# A helical minibinder against a plant glutaredoxin-like protein

A phenylalanine on one of the target's strands lies amid the site, within reach of two binder helices. The target is a monothiol glutaredoxin-S17-like protein from flowering plants, possibly a single domain of it, and the binder has 85 residues.

Target sequence: MGGSVRDVKSKAELDEAVSGGSPVVLHFWASWCEASKHMDQLVSHLATDFPHTHFLRVEAEEQPEISETYSVSAVPFFVFFKVIDRFVSVINYVDSVN

Starting binder: DEELIKIFKKILKGAFELIPELAKNAKSPEEAQFILDFIRQQIYMIKRFRAGSDDDDDDEEIELYLERFKEAEKYIKKLLKELSR

The two are predicted to dock like this:
Amino acid sequence: MGGSVRDVKSKAELDEAVSGGSPVVLHFWASWCEASKHMDQLVSHLATDFPHTHFLRVEAEEQPEISETYSVSAVPFFVFFKVIDRFVSVINYVDSVN
Amino acid sequence: DEELIKIFKKILKGAFELIPELAKNAKSPEEAQFILDFIRQQIYMIKRFRAGSDDDDDDEEIELYLERFKEAEKYIKKLLKELSR
Repeated sequence: MGGSVRDVKSKAELDEAVSGGSPVVLHFWASWCEASKHMDQLVSHLATDFPHTHFLRVEAEEQPEISETYSVSAVPFFVFFKVIDRFVSVINYVDSVN
Repeated sequence: DEELIKIFKKILKGAFELIPELAKNAKSPEEAQFILDFIRQQIYMIKRFRAGSDDDDDDEEIELYLERFKEAEKYIKKLLKELSR
């Protein structure tokens, strides 16, 4: 029994999703980018295989606030959120080490 | 933590598997540049992932993909030069 990929449509929605204590994988995609649509299909399968990880996707051009927060300049792009005792580590993991 | 590492490996595998198909269909310098940028993003993502990871158990598969993406980068650089002539 697998999970599903959640479409995130606001910065507030993203902040809520990553604060929940489970690992999170965030995928930035675009409708004009075939590679990102292919990777979206892969992520959907991963959500089935890893039901305790939250998989989110963001349409990069439709969510400029989120895209700017993570400095997304091209798609596909992935951000990983690892929770260590209620702290969140992002794709630039070094923040949690320092 | 180990679950995110497994997921990351699967993402790297899927991304790498796209490169031959993208390269086969690339007919312009712009298309080749896209593939090059895509590869460079994967290399960047691997390097950031490694920097944030505690190394109790080095992951040889992730290191293998770093090398494979670097090799693919060299190939796509050649493709870009050929399409730019």

That central residue is the target's Phe80. On one side of it lie the target's Pro23, Lys82 and a loop bearing Phe50, and on the other its Ala35, His38, Met39 and a loop around Pro76.

Every structure and effect described here is computed, not measured. Each variant is compared with the reference, the best design up to that point. Mutations are always in the binder, and the residues they contact are the target's.

## The second helix

The first variant changes glutamine 41 to arginine and phenylalanine 49 to tryptophan. Gln41 grazes the target from Ala74 to Phe77, and Phe49 rests on Tyr93. With this pair, predicted binding gets better, and the variant becomes the reference. Arg41 still only skims the loop, but Trp49 now lies against Phe80. Its larger ring may cover more nonpolar surface, though the two mutations share the credit.

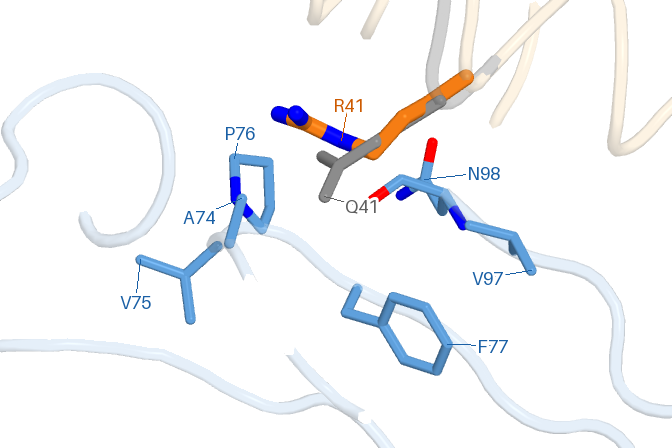
Glutamine 41 to arginine near the target's Ala74 to Phe77, with the old side chain gray, the new one orange and target residues blue. The close-ups each come from a single predicted structure, whose polar contacts are dashed; the text counts only contacts that most of the models share.

Phenylalanine 38, which sits on Pro76, next goes to isoleucine, while arginine 41, at the edge of the same loop, goes to histidine. This binder is predicted to engage the target far less tightly than the reference does. Ile38 finds no lasting contact, and His41 joins the binder's Tyr44 and Met45 against the target's Tyr93. Aromatic rings pack well on proline, so losing that pairing may be part of the cost.

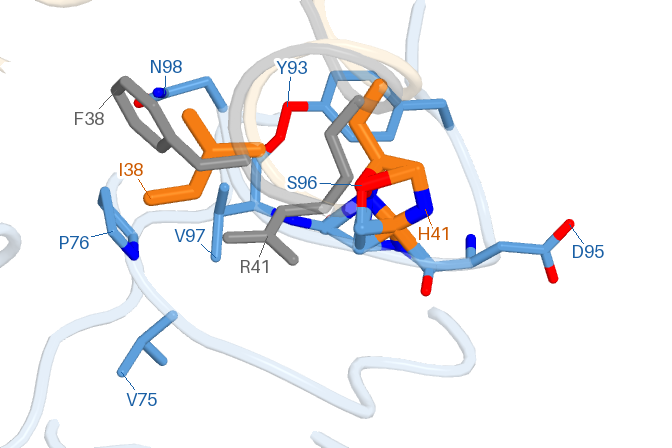
Arginine 41 to histidine and phenylalanine 38 to isoleucine, with the target's Val75, Pro76 and Tyr93.

## The amino terminus and the central patch

Aspartate 1 forms a salt bridge with Lys82 in the starting model but only brushes it in the reference. If aspartate 1 to serine is engineered into the binder, the target is expected to find it a tighter partner, and the mutation is kept. Ser1 lightly touches Pro23 and Lys82. These contacts explain little, although serine is well suited to capping the start of a helix.

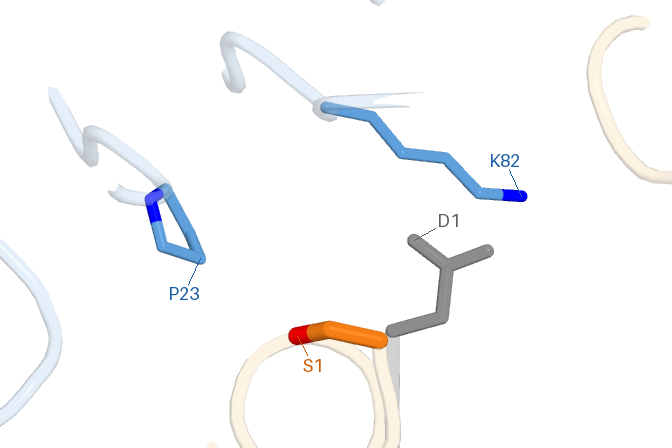
Aspartate 1 to serine beside the target's Pro23 and Lys82.

Three mutations follow: isoleucine 7 to methionine, arginine 48 to glutamine and tryptophan 49 to aspartate. Ile7 nestles among Val25, Phe50, Thr53 and Phe55, Arg48 skims Ile91, Asn92 and Val94, and Trp49 covers Phe80 and Ile91. The modelled association deteriorates sharply, and the binder can no longer be placed reliably. A carboxylate facing a nonpolar patch is a plausible cause, but it is not tested alone.

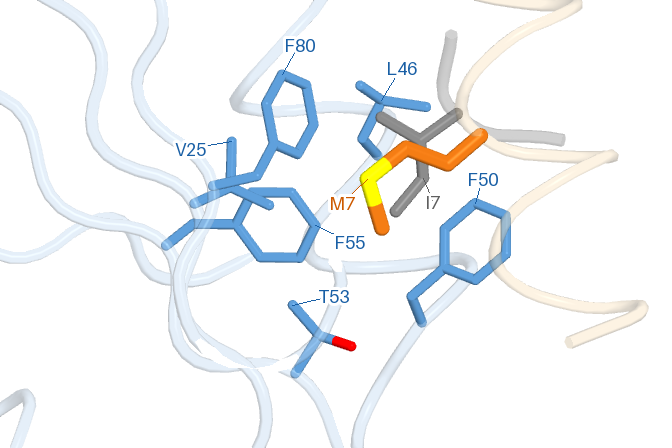
Isoleucine 7 to methionine among the target's Val25, Phe50, Thr53 and Phe55.

Phenylalanine 8, on the first helix, leans on Phe80. When it comes to phenylalanine 8 to isoleucine, predicted binding gets worse. Ile8 still reaches Phe80, but the binder's Trp49 no longer does. The ring at position 8 probably helps organize an aromatic cluster that a shorter, branched side chain cannot support.

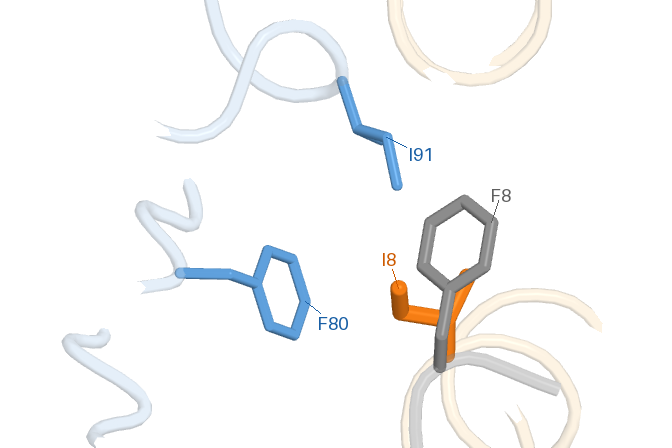
Phenylalanine 8 to isoleucine with the target's Phe80 and Ile91.

Another variant combines isoleucine 7 to valine, in the pocket by Phe50 and Phe55, with arginine 48 to asparagine, at the fringe near Asn92. It is predicted to hold the target more tightly and becomes the reference. Val7 keeps both phenylalanines, and Asn48 grazes Tyr93 and Val94. The binder also gains a hydrogen bond from Glu3 to the His52 backbone, and packing of Leu22 on Ala35 and Met45 on Phe80. Smaller side chains may let the helices settle more favorably.

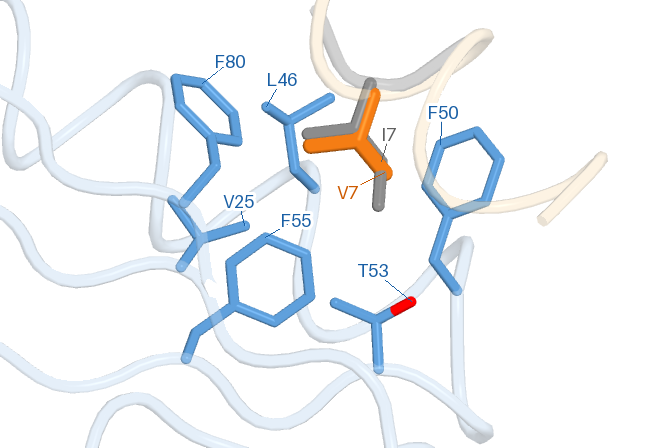
Isoleucine 7 to valine near the target's Val25, Phe50 and Phe55.

Glutamate 3 to arginine is then paired with phenylalanine 8 to histidine. Glu3 lies against Phe50 and hydrogen-bonds to the His52 and Thr53 backbone and the Thr53 side chain, while Phe8 meets Phe80. The target is expected to find this a much looser partner. The binder shifts, and neither new residue keeps a steady contact. Arginine cannot stand in for a hydrogen-bond acceptor, and histidine is more polar than phenylalanine, so both may contribute.

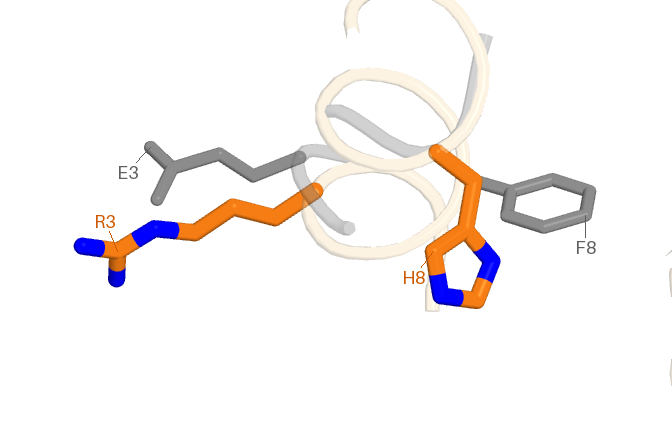
Glutamate 3 to arginine and phenylalanine 8 to histidine, with the old binder laid onto the new pose and no target residue near enough to draw.

## Nonpolar contacts along the helices

Leucine 18 spans Ala35, His38 and Met39, and methionine 45 touches Phe80. With leucine 18 to asparagine and methionine 45 to tyrosine, the computed association deteriorates greatly. Asn18 keeps only His38, now with a hydrogen bond, while Tyr45 leaves Phe80 to lie on Asn92 and bond to the Phe78 backbone. The new hydrogen bonds apparently do not repay the lost nonpolar packing.

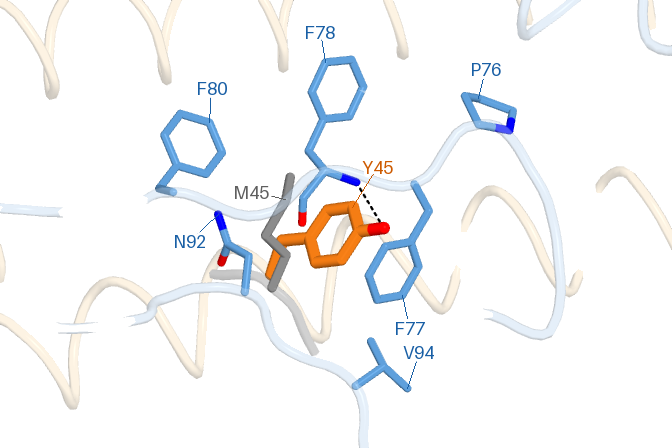
Methionine 45 to tyrosine with the target's Phe78, Phe80 and Asn92.

Leucine 4 to alanine comes with serine 53 to threonine. Leu4 fits against Pro23, Phe80 and Lys82, whereas Ser53, in a binder loop, just reaches Lys82. Predicted binding gets much worse. Ala4 retains only Pro23, and the new threonine grazes Arg86. The binder's Trp49 also leaves Phe80, and its Arg41 loses Ala74 and Val75. A methyl group is probably too small to fill leucine's space.

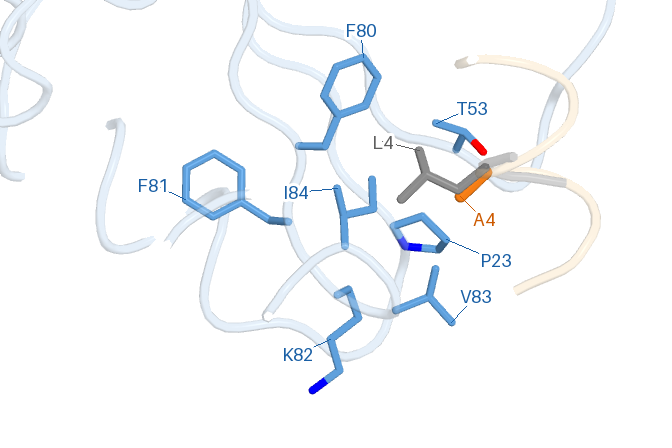
Leucine 4 to alanine near the target's Pro23, Phe80 and Lys82.

The next variant takes leucine 4 to phenylalanine, phenylalanine 8 to isoleucine and lysine 10 to asparagine. The first two border Phe80, and Lys10 lies across Leu46 and Phe50. This binder is predicted to engage the target less tightly. Phe4 adds Thr53 to leucine's contacts, Ile8 stays on Phe80, and Asn10 loses Phe50. The binder's Trp49 again parts from Phe80, as with Ile8 alone, so the result says little about the other two mutations.

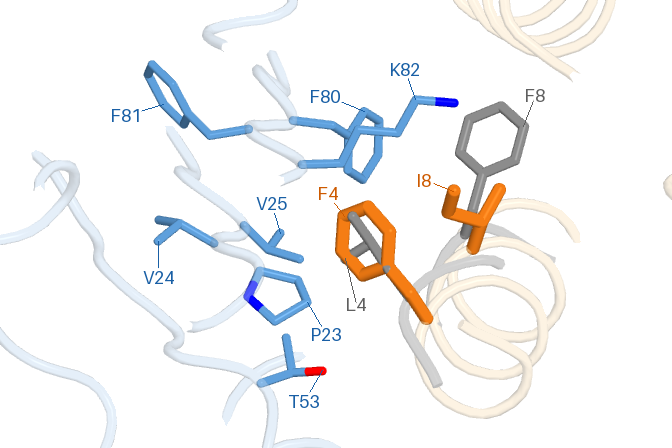
Leucine 4 to phenylalanine and phenylalanine 8 to isoleucine near the target's Pro23, Thr53, Phe80 and Lys82.

## The rim and the target's helical surface

Glutamate 21 to lysine, glutamine 42 to methionine and tyrosine 44 to lysine are made together. Of the old residues only Tyr44 has a steady contact, with Val94. The target is expected to find this a tighter partner, and all three are carried forward. Lys21 brushes His38, Lys44 brushes Asn92, and Met42 has no regular partner. Elsewhere the binder's Ala15 meets Met39, its Met45 reaches Phe78 and its Asn48 hydrogen-bonds to Asn92, which suggests an indirect benefit.

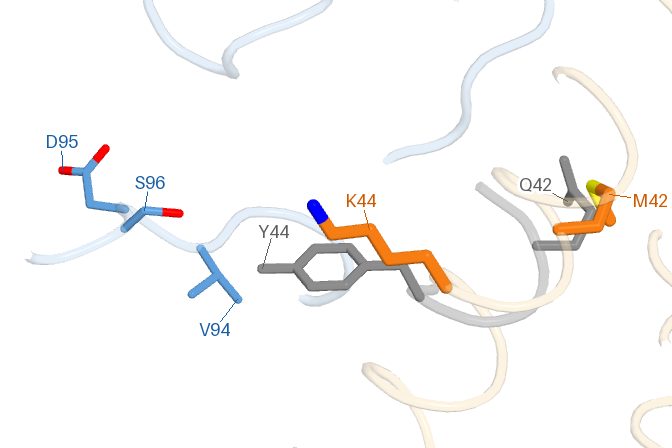
Tyrosine 44 to lysine and glutamine 42 to methionine, with the target's Val94, Asp95 and Ser96.

Leucine 22 rests on Ala35. With leucine 22 to alanine, the modelled association deteriorates. Ala22 falls short of the target, and the binder's Phe34 loses Ala35 too. The leucine likely both covers this small target residue and holds the phenylalanine in place.

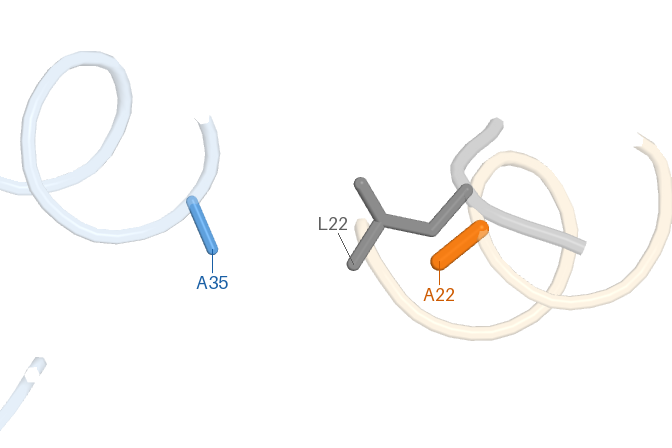
Leucine 22 to alanine beside the target's Ala35.

Nearby, alanine 15 goes to glutamine, leucine 18 to valine and phenylalanine 34 to leucine. Ala15 and Leu18 share Met39, Leu18 also meets Ala35 and His38, and Phe34 covers Cys33 and Ala35. Predicted binding gets far worse. Gln15 stays on Met39, but Val18 loses it, Leu34 has no stable contact, and the binder's Met45 leaves Phe78 and Phe80. Shrinking two nonpolar residues while enlarging a third side chain probably spoils the fit.

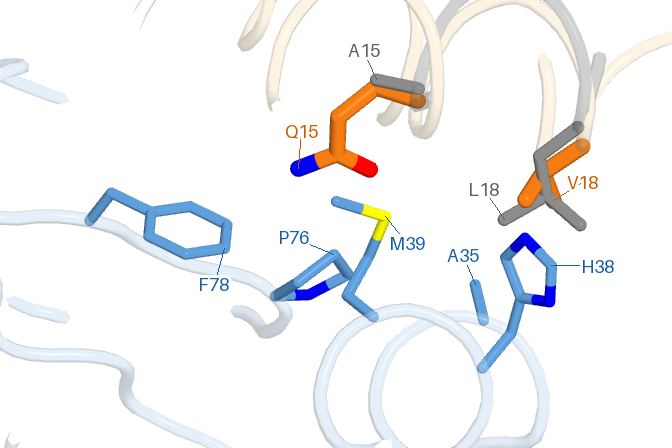
Leucine 18 to valine and alanine 15 to glutamine with the target's Ala35, His38 and Met39.

## The target's loops and their neighbors

Serine 1, in light contact with Pro23 and Lys82, is changed to isoleucine. This binder is predicted to engage the target far less tightly. Ile1 packs against Lys82, but the binder's Glu3 loses its hydrogen bonds to His52 and Thr53. A bulky, nonpolar first residue may displace the start of the helix, which would fit serine faring best of the three residues tried here.

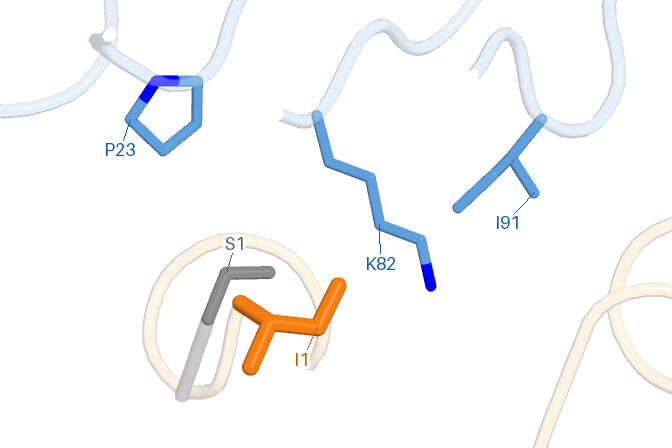
Serine 1 to isoleucine near the target's Pro23 and Lys82.

Leucine 18 to tyrosine accompanies arginine 41 to glutamate. Leu18 sits on Ala35, His38 and Met39, and Arg41 by now lies on Ala74 and hydrogen-bonds to the Val75 and Pro76 backbone. The target is expected to find this a much looser partner. Tyr18 misses Met39, Glu41 only skims the loop, and the distant Glu3 of the binder loses its backbone bonds. A carboxylate cannot donate to carbonyl oxygens as arginine does, which may explain part of the loss.

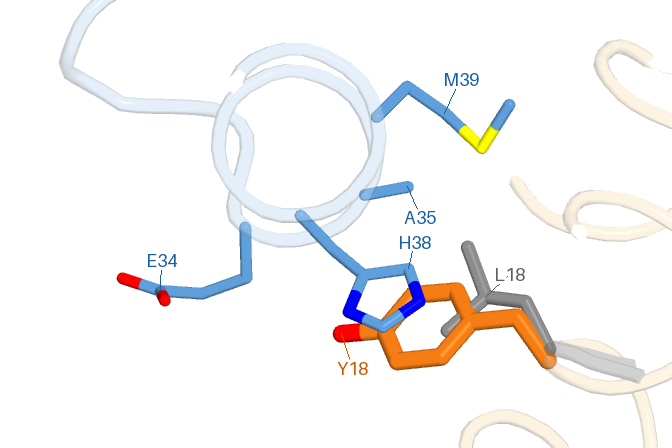
Leucine 18 to tyrosine with the target's Ala35, His38 and Met39.

Lysine 10 lies across Leu46 and Phe50, and alanine 15 faces Met39. With lysine 10 to leucine and alanine 15 to tyrosine, the computed association deteriorates sharply. Leu10 keeps both partners and Tyr15 adds Pro76 and Phe78, yet the binder's Arg41 loses both backbone bonds and its Phe34 leaves Cys33. The tyrosine may wedge into space where the surfaces need to approach closely.

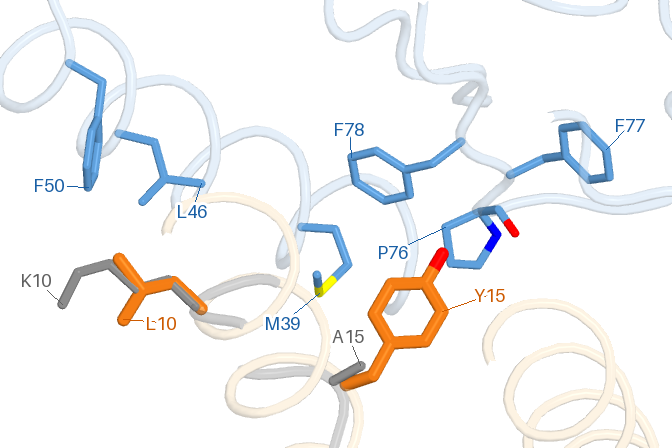
Lysine 10 to leucine and alanine 15 to tyrosine with the target's Met39, Leu46, Phe50, Pro76 and Phe78.

Glutamate 3 to leucine is joined by leucine 4 to tyrosine. Glu3 bonds to His52 and Thr53, and Leu4 touches Pro23 and Phe80. Predicted binding gets much worse. Leu3 keeps only Phe50, while Tyr4 gains packing and hydrogen bonds to the Val24 and Phe81 backbone. These gains seemingly cannot offset the loss of glutamate's bonds and of the binder's Asn48 contact with Asn92.

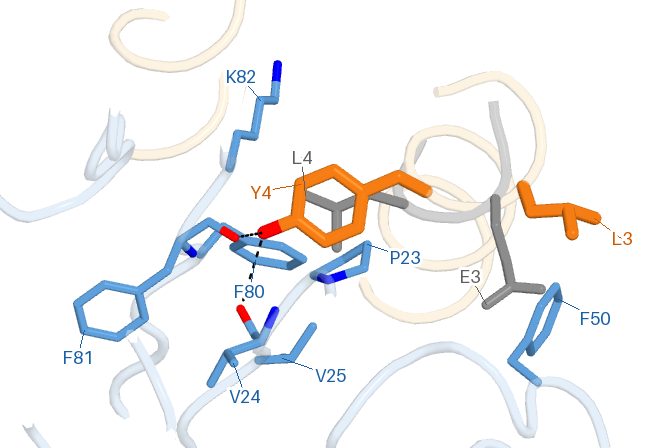
Leucine 4 to tyrosine and glutamate 3 to leucine with the target's Pro23, Val24, Phe50, Phe80 and Phe81.

Glutamate 3 to aspartate, leucine 18 to phenylalanine and arginine 41 to glutamine alter the residues that hold Thr53, Met39 and the Val75 backbone, respectively. This binder is predicted to engage the target far less tightly. Asp3 touches Phe50 without hydrogen bonding, Phe18 misses Met39, and Gln41 bonds to the Ala74 backbone instead. Each keeps some of the old chemistry, so reach and shape probably matter too.

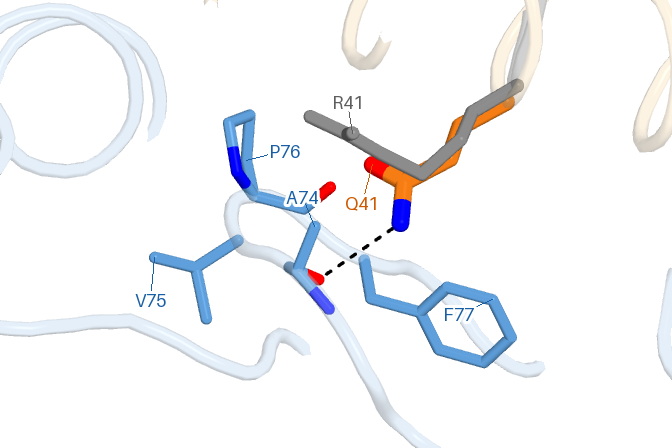
Arginine 41 to glutamine beside the target's Ala74 to Phe77.

## What the site asks of a binder

The best design carries Ser1, Val7, Lys21, Arg41, Met42, Lys44, Asn48 and Trp49. Its predicted binding is far better than that of the starting binder, and its interface is modelled with confidence.

Final binder: SEELIKVFKKILKGAFELIPKLAKNAKSPEEAQFILDFIRRMIKMIKNWRAGSDDDDDDEEIELYLERFKEAEKYIKKLLKELSR

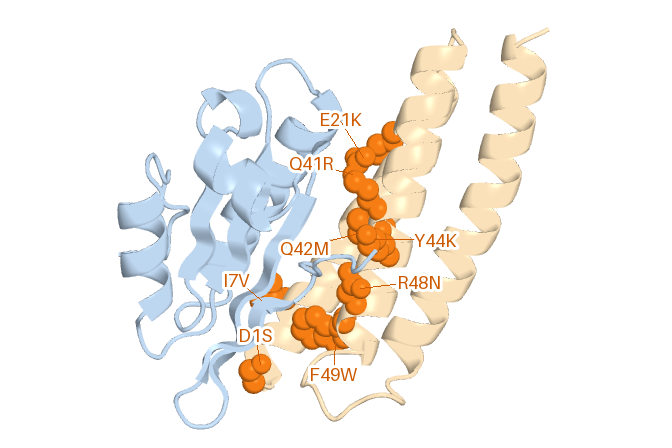
The final complex, with the target pale blue, the binder pale orange and side chains that differ from the start as orange spheres.

The predictions favor a nonpolar cluster around the target's Phe80, built from the binder's Leu4, Phe8, Ile11, Met45 and Trp49, with Val7 against the target's Phe50 and Phe55. On the target's helical surface they favor a small residue at binder position 15, leucines at 18 and 22, and phenylalanine at 34, with another at 38 over the target's Pro76. Every replacement for Leu18, larger or smaller, loses the target's Met39.

Around this core, the preferred polar residues are those that reach the target's loops: Glu3 to His52 and Thr53, Arg41 to the Val75 and Pro76 backbone, and Asn48 to Asn92. Only the preferences for Ser1, Phe8 and Leu22 rest on single mutations, while the others are inferred from combined changes or modelled contacts.

The models argue against bulk at binder positions 1 and 15, charge facing the target's Phe80, trimming the binder's Leu4, Phe8 or Leu22, and any new contact that comes at the price of the hydrogen bonds to the loops.